Client: How does a small binder grip a helical surface where greasy side chains lie among charged and polar ones? My target is ATP synthase subunit delta from a Bacillota bacterium: MNSSMCEGFAKALFSLTKKEDLLNVNLALDEVKKQMDENKDFSLFLLSYEVSTLQKQKVLNNVFSLFNLPHFVSFLSVLASYHGFDTFEKVIDDFHSLSDLELGIKRGIVYTRFHLSKSDLEKIEAAFEMKEKKTIKLKNIIDFNVIGGLKVSLDGEVYDYTIANRLNKLRASLIQGGNSNED

My starting minibinder, a loop followed by two helices, is: NSDLSDLFDSDSDASRRLSRRIKERIDEALTEFADEKERILKGENDEQSRRMLRLIDRLRRHRRDQ

The predicted pose of the binder on its target:
Amino acid sequence: MNSSMCEGFAKALFSLTKKEDLLNVNLALDEVKKQMDENKDFSLFLLSYEVSTLQKQKVLNNVFSLFNLPHFVSFLSVLASYHGFDTFEKVIDDFHSLSDLELGIKRGIVYTRFHLSKSDLEKIEAAFEMKEKKTIKLKNIIDFNVIGGLKVSLDGEVYDYTIANRLNKLRASLIQGGNSNED
Amino acid sequence: NSDLSDLFDSDSDASRRLSRRIKERIDEALTEFADEKERILKGENDEQSRRMLRLIDRLRRHRRDQ
């Protein structure tokens, strides 16, 4: 499917999903994708043109009705009828973006010289949650140019807490402060 | 309501059990599909029927390789 169709499917599922179910639908979509990735026969079955939509729907209902999510199996069945499982990842990404906006989630990257523990990552997320008043989800990426401290890229904004930046700010403050009459 | 977020949050034992249960249901459902379709197609000799039977053979080989 093209990108416009993928977005259309994501919007359709989003419009049918109550706010309280959005996180669960995100996780359910991810689990379906995981099962396709880890089970070649399941992927082959869903992608096959020889398997009718009704046959795919029967299997999808048998397996995924256990999630107890309104409209979810019907959505997968309609997606199957458009052979949309070949671009399923794009549909999932589009749905996650819509869900994140509705739930007040900002996603970002924290750049550090060394790997952050899960605990350290959660502390940084919590600090940004207090600042942004939104739920923060960060992925750690190693950047050897970060010497001391960290840098966060969050929803297109950059927060630079590196030693280099702090020294630059101190240098700028000393230049500005030398001209101040404040006592 | 069983909250999926609780089951998938931490790669916990509960999360792994749910994923395994789903995998088992998929494999069972695919086996049922393969058995039913092969029975219906028995004696058919058109190209679509032969393509479907080859698909069924692939689905069964996966289970045997476990």

Consultant: It has to cover the hydrophobic patches without stranding charges away from water. Every structure and binding outcome here is computed, not measured.

Client: Is the first step, F8L in the binder's opening loop, neutral for binding?

Consultant: No, it's predicted to be beneficial. F8 lies against target L27 and E31, whereas leucine meets L23 and L27, plausibly a better hydrophobic match. Binder L7 and L4 gain contacts too, though S5 loses a backbone hydrogen bond to target N24. This becomes the incumbent, the design to beat.

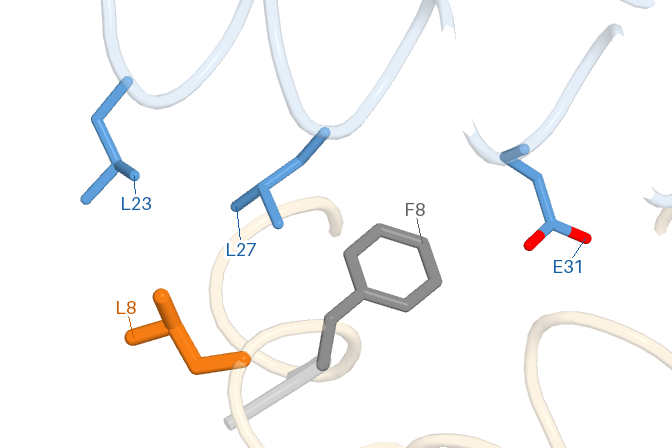
F8L near target L23, L27 and E31, with the old side chain gray, the new one orange and target residues blue. Here and below, any dashes link polar atoms that lie close in one sampled model; the text goes by what most predictions agree on, which may be fewer bonds.

Client: True or false: S2V/D6E/H62L strengthens binding.

Consultant: True, predicted binding improves, and all three carry forward. In the loop, valine reaches target L66, where serine had no lasting contact; position 6 stays unengaged. In helix 2, histidine rests against target K40 and D41, while leucine only grazes D41. The new hydrophobic contact may help, but no mutation can be credited alone.

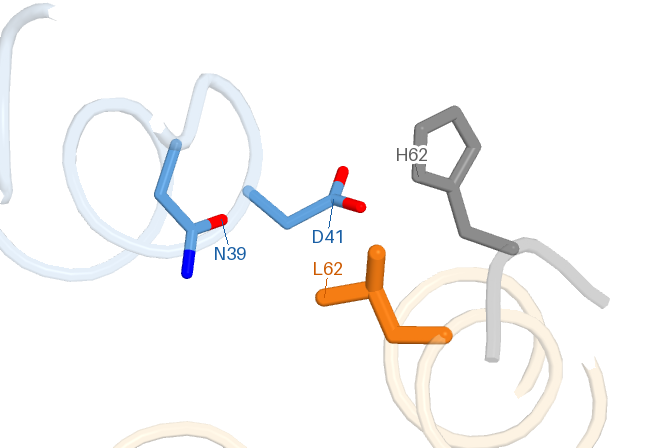
H62L near target N39 and D41, with the old binder laid onto the new pose.

Client: What does D65A do to the strength of the complex?

Consultant: Nothing notable in the prediction. Neither side chain, late in helix 2, engages the target, so the charge appears dispensable. The incumbent stays.

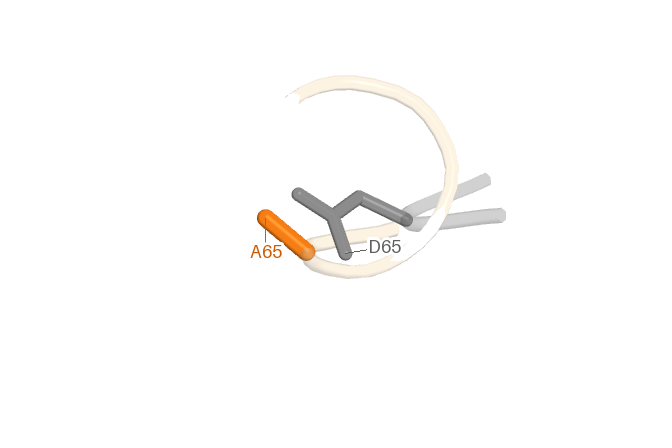
D65A, with no target residue close enough to draw.

Client: How would binding shift with L7R?

Consultant: It would likely weaken, by the prediction, so L7 stays. This loop leucine leans on target E31. Arginine forms a salt bridge with E31 and touches L27 and D30, but also approaches the positive K34. Repulsion there may outweigh the bridge.

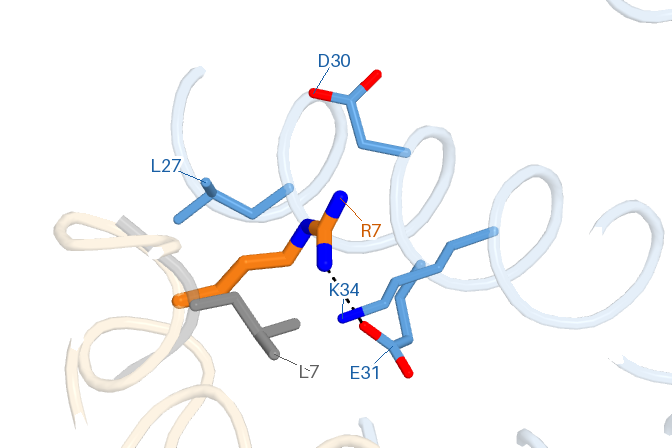
L7R among target L27, D30, E31 and K34.

Client: Does the N1M variant bind more tightly than the incumbent?

Consultant: No, computed binding is essentially unchanged, and N1 remains. Asparagine skims target L66 and N68, while methionine settles against N68. A chain end is often mobile, which may limit that contact's value.

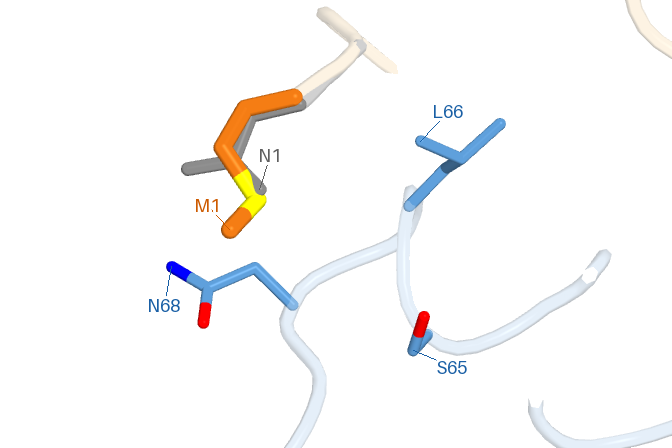
N1M beside target S65, L66 and N68.

Client: With R51Y, would the complex be more or less stable?

Consultant: About equally stable, as modelled. In helix 2, tyrosine keeps arginine's contact with target E50 but gives up the salt bridge, which therefore seems inessential. The incumbent keeps R51.

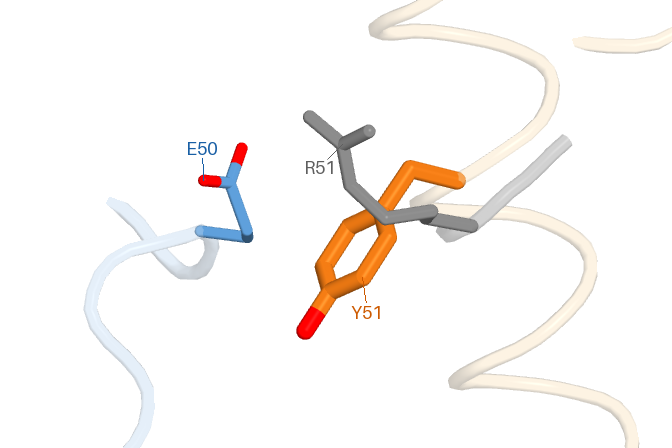
R51Y next to target E50.

Client: Is R25M a neutral change?

Consultant: Yes, it's predicted to be neutral, and isn't adopted. Both side chains reach from helix 1 to target V63 and L66. Arginine's hydrogen bond to target N62 disappears, as does binder A29's contact there. The shared hydrocarbon stretch may be what counts.

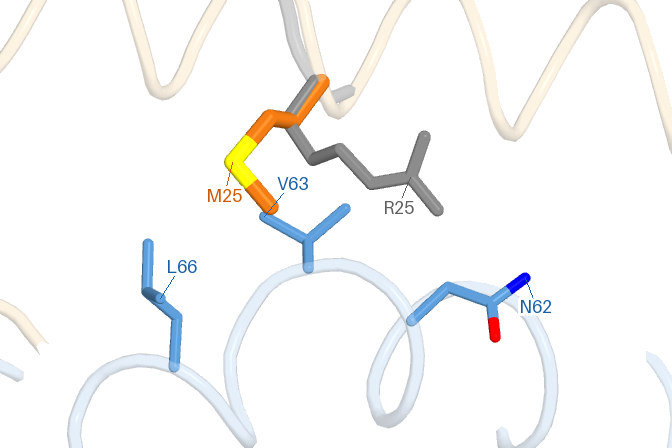
R25M beside target N62, V63 and L66.

Client: True or false: S19Y/A29Q/R58N strengthens binding.

Consultant: False; predicted binding gets much weaker, and the incumbent stands. In helix 1, S19 hydrogen-bonds to target E31 and K34, with a backbone bond to Q35; tyrosine merely rests against E31. Q29 adds contact with target V59 and a hydrogen bond to N62, which alanine already touched. Position 58, in helix 2, is marginal either way. Binder V2, L4 and L7 also lose contacts. I suspect the lost serine bonds, but this step can't separate the causes.

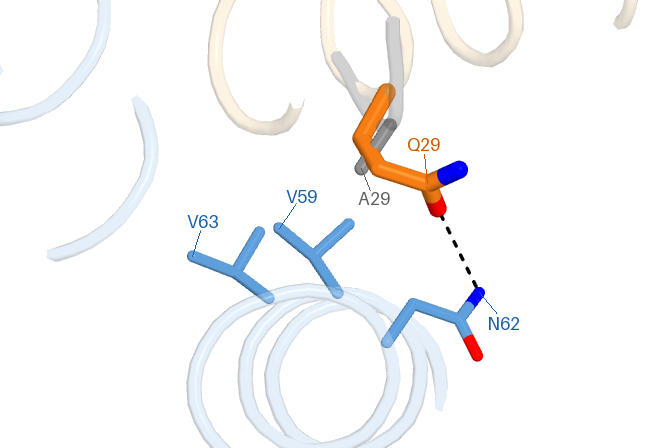
A29Q near target V59, N62 and V63.

Client: What does R58N alone do to the complex?

Consultant: Nothing notable is predicted, so R58 stays. Arginine only brushes target L44, and asparagine makes no lasting contact. That points to S19Y, A29Q or the combination for the previous loss.

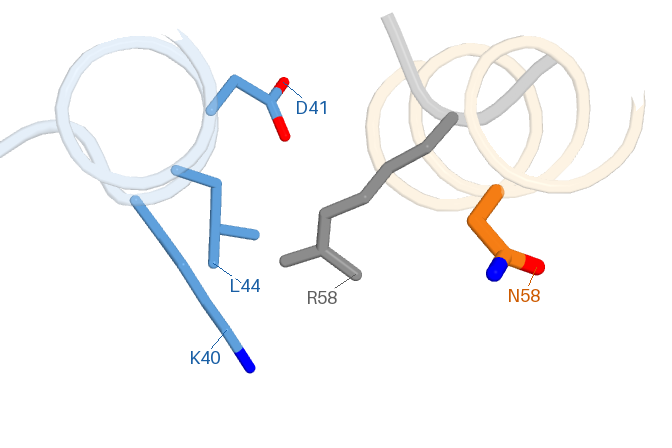
R58N near target K40, D41 and L44.

Client: How would binding shift with M52L?

Consultant: It would probably not shift, according to the model. Methionine in helix 2 covers target E50 and V51; leucine keeps only E50. Binder L55 loses target L44 while K37 gains Q55, perhaps an even trade. M52 is retained.

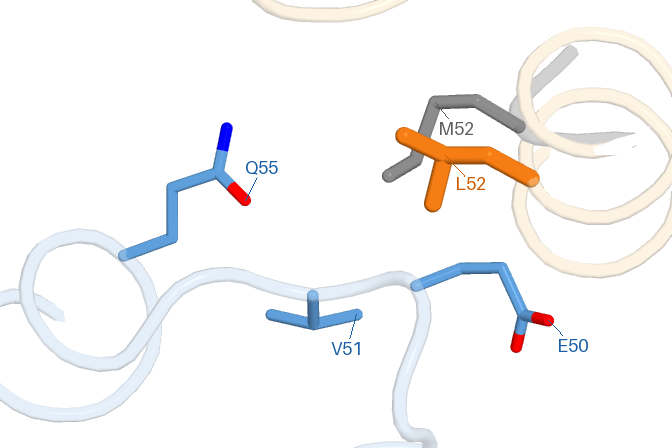
M52L near target E50, V51 and Q55.

Client: Does D27N bind more tightly than the incumbent?

Consultant: No, expected binding is essentially unchanged, and D27 remains. Acid and amide both hydrogen-bond from helix 1 to target N39, so the charge seems unnecessary.

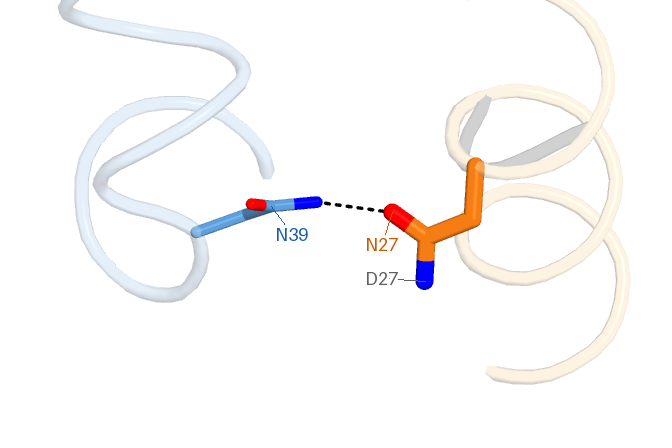
D27N beside target N39.

Client: Would L30R make the complex more or less stable?

Consultant: Far less stable in the prediction, so L30 stays. From helix 1, leucine nestles against target F42, F45 and D41. The arginine variant can't be placed reliably, so its contacts are unknown. Pushing a long, charged side chain against those aromatic rings is presumably costly, even with an acid nearby.

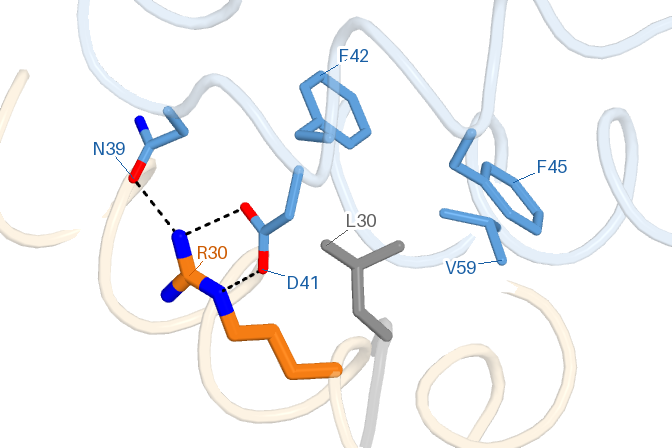
L30R with target N39, D41, F42, F45 and V59.

Client: Is D27E neutral?

Consultant: Yes, neutral as computed, leaving the incumbent in place. The longer glutamate loses the hydrogen bond and only grazes target N39. Together with D27N, this suggests neither the bond nor the charge matters much.

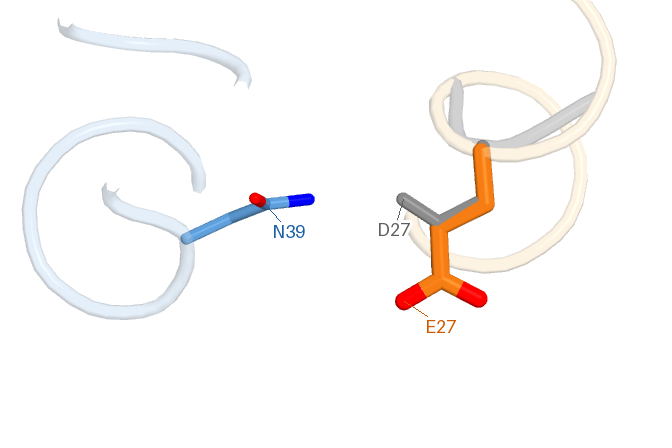
D27E beside target N39.

Client: True or false: D9G strengthens binding.

Consultant: True, modelled binding improves, making this the incumbent. Neither loop residue holds onto the target, but elsewhere binder K23 gains target N39, L55 gains S48 and L59 gains F45, while D27 loses its bond to N39. Glycine's flexibility might let the helices seat differently, though the local contacts offer no explanation.

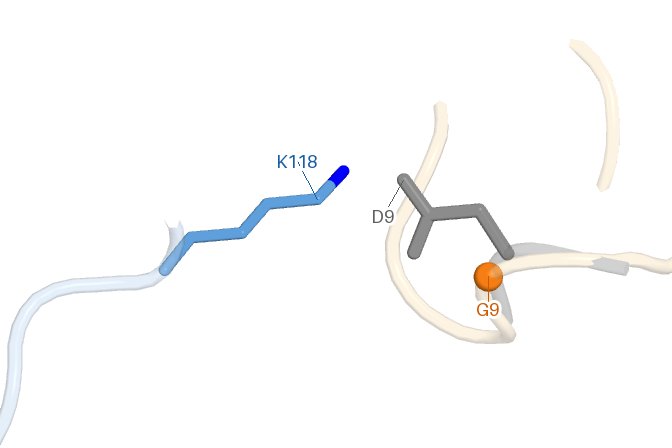
D9G with target K118.

Client: What does K37R do to the strength of the complex?

Consultant: It's predicted to weaken it greatly, so K37 is kept. Both side chains, in helix 1, just skim target Q55. Binder K23 and L55 lose their new contacts, while D27 and E32 gain hydrogen bonds to target N39 and N62. These shifts don't clearly explain so large a loss.

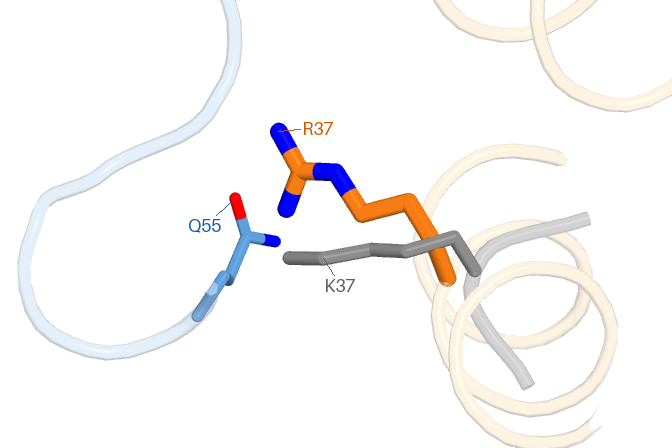
K37R near target Q55.

Client: How would binding shift with S15G?

Consultant: It would likely weaken sharply, by the prediction, and S15 stays. Neither residue engages the target, yet binder K23, L55 and L59 lose the contacts gained with D9G, and D27 bonds to target N39 again. Glycine tends to destabilize helices, so it may loosen helix 1.

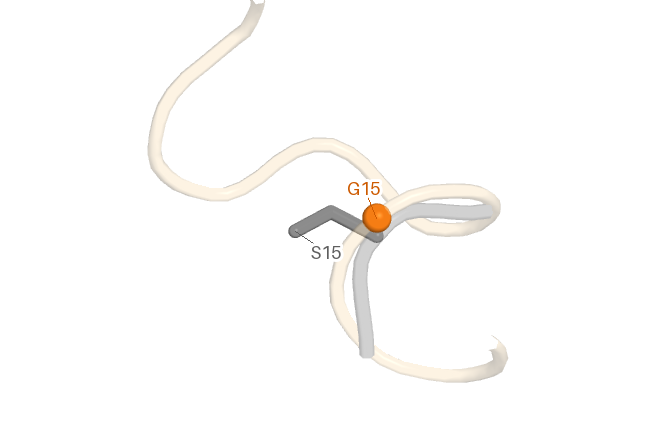
S15G, with no target residue close enough to draw.

Client: Which design comes out best overall?

Consultant: The one carrying S2V/D6E/F8L/D9G/H62L, with a confidently modelled interface and predicted binding far better than the start: NVDLSELLGSDSDASRRLSRRIKERIDEALTEFADEKERILKGENDEQSRRMLRLIDRLRRLRRDQ

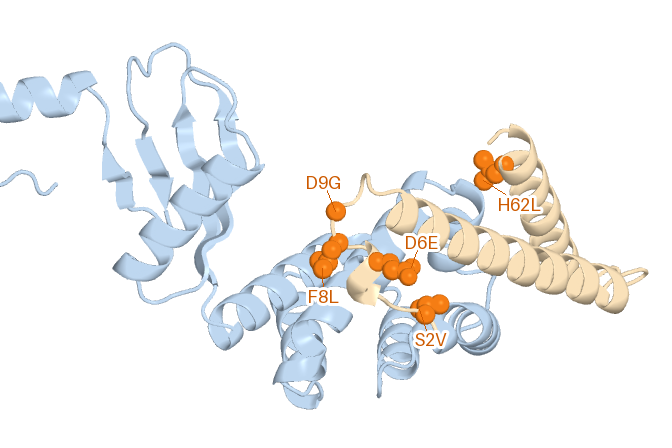
The final complex, target pale blue and binder pale orange, with side chains that differ from the start as orange spheres.

Client: So what does this target want from a binder?

Consultant: The predictions favor a hydrophobic stripe on helix 1: binder I22, I26, L30 and F33 over target F67, V63, F42 and F45. Only L30 is probed directly, and arginine there is strongly disfavored. Helix 2 adds L55, L59 and L62 around target L44. The opening loop does well with aliphatic V2, L4, L7 and L8 along target L23, L27, L66 and F67, followed by glycine at 9.

Among polar positions, the predictions support keeping the small, hydrogen-bonding S19 beside target E31 and K34, although it is never changed alone. Binder positions 1, 25, 27, 51, 52, 58 and 65 tolerate the substitutions tried, without gain. The models advise against arginine at 7, 30 or 37, and against glycine at 15 inside the helix.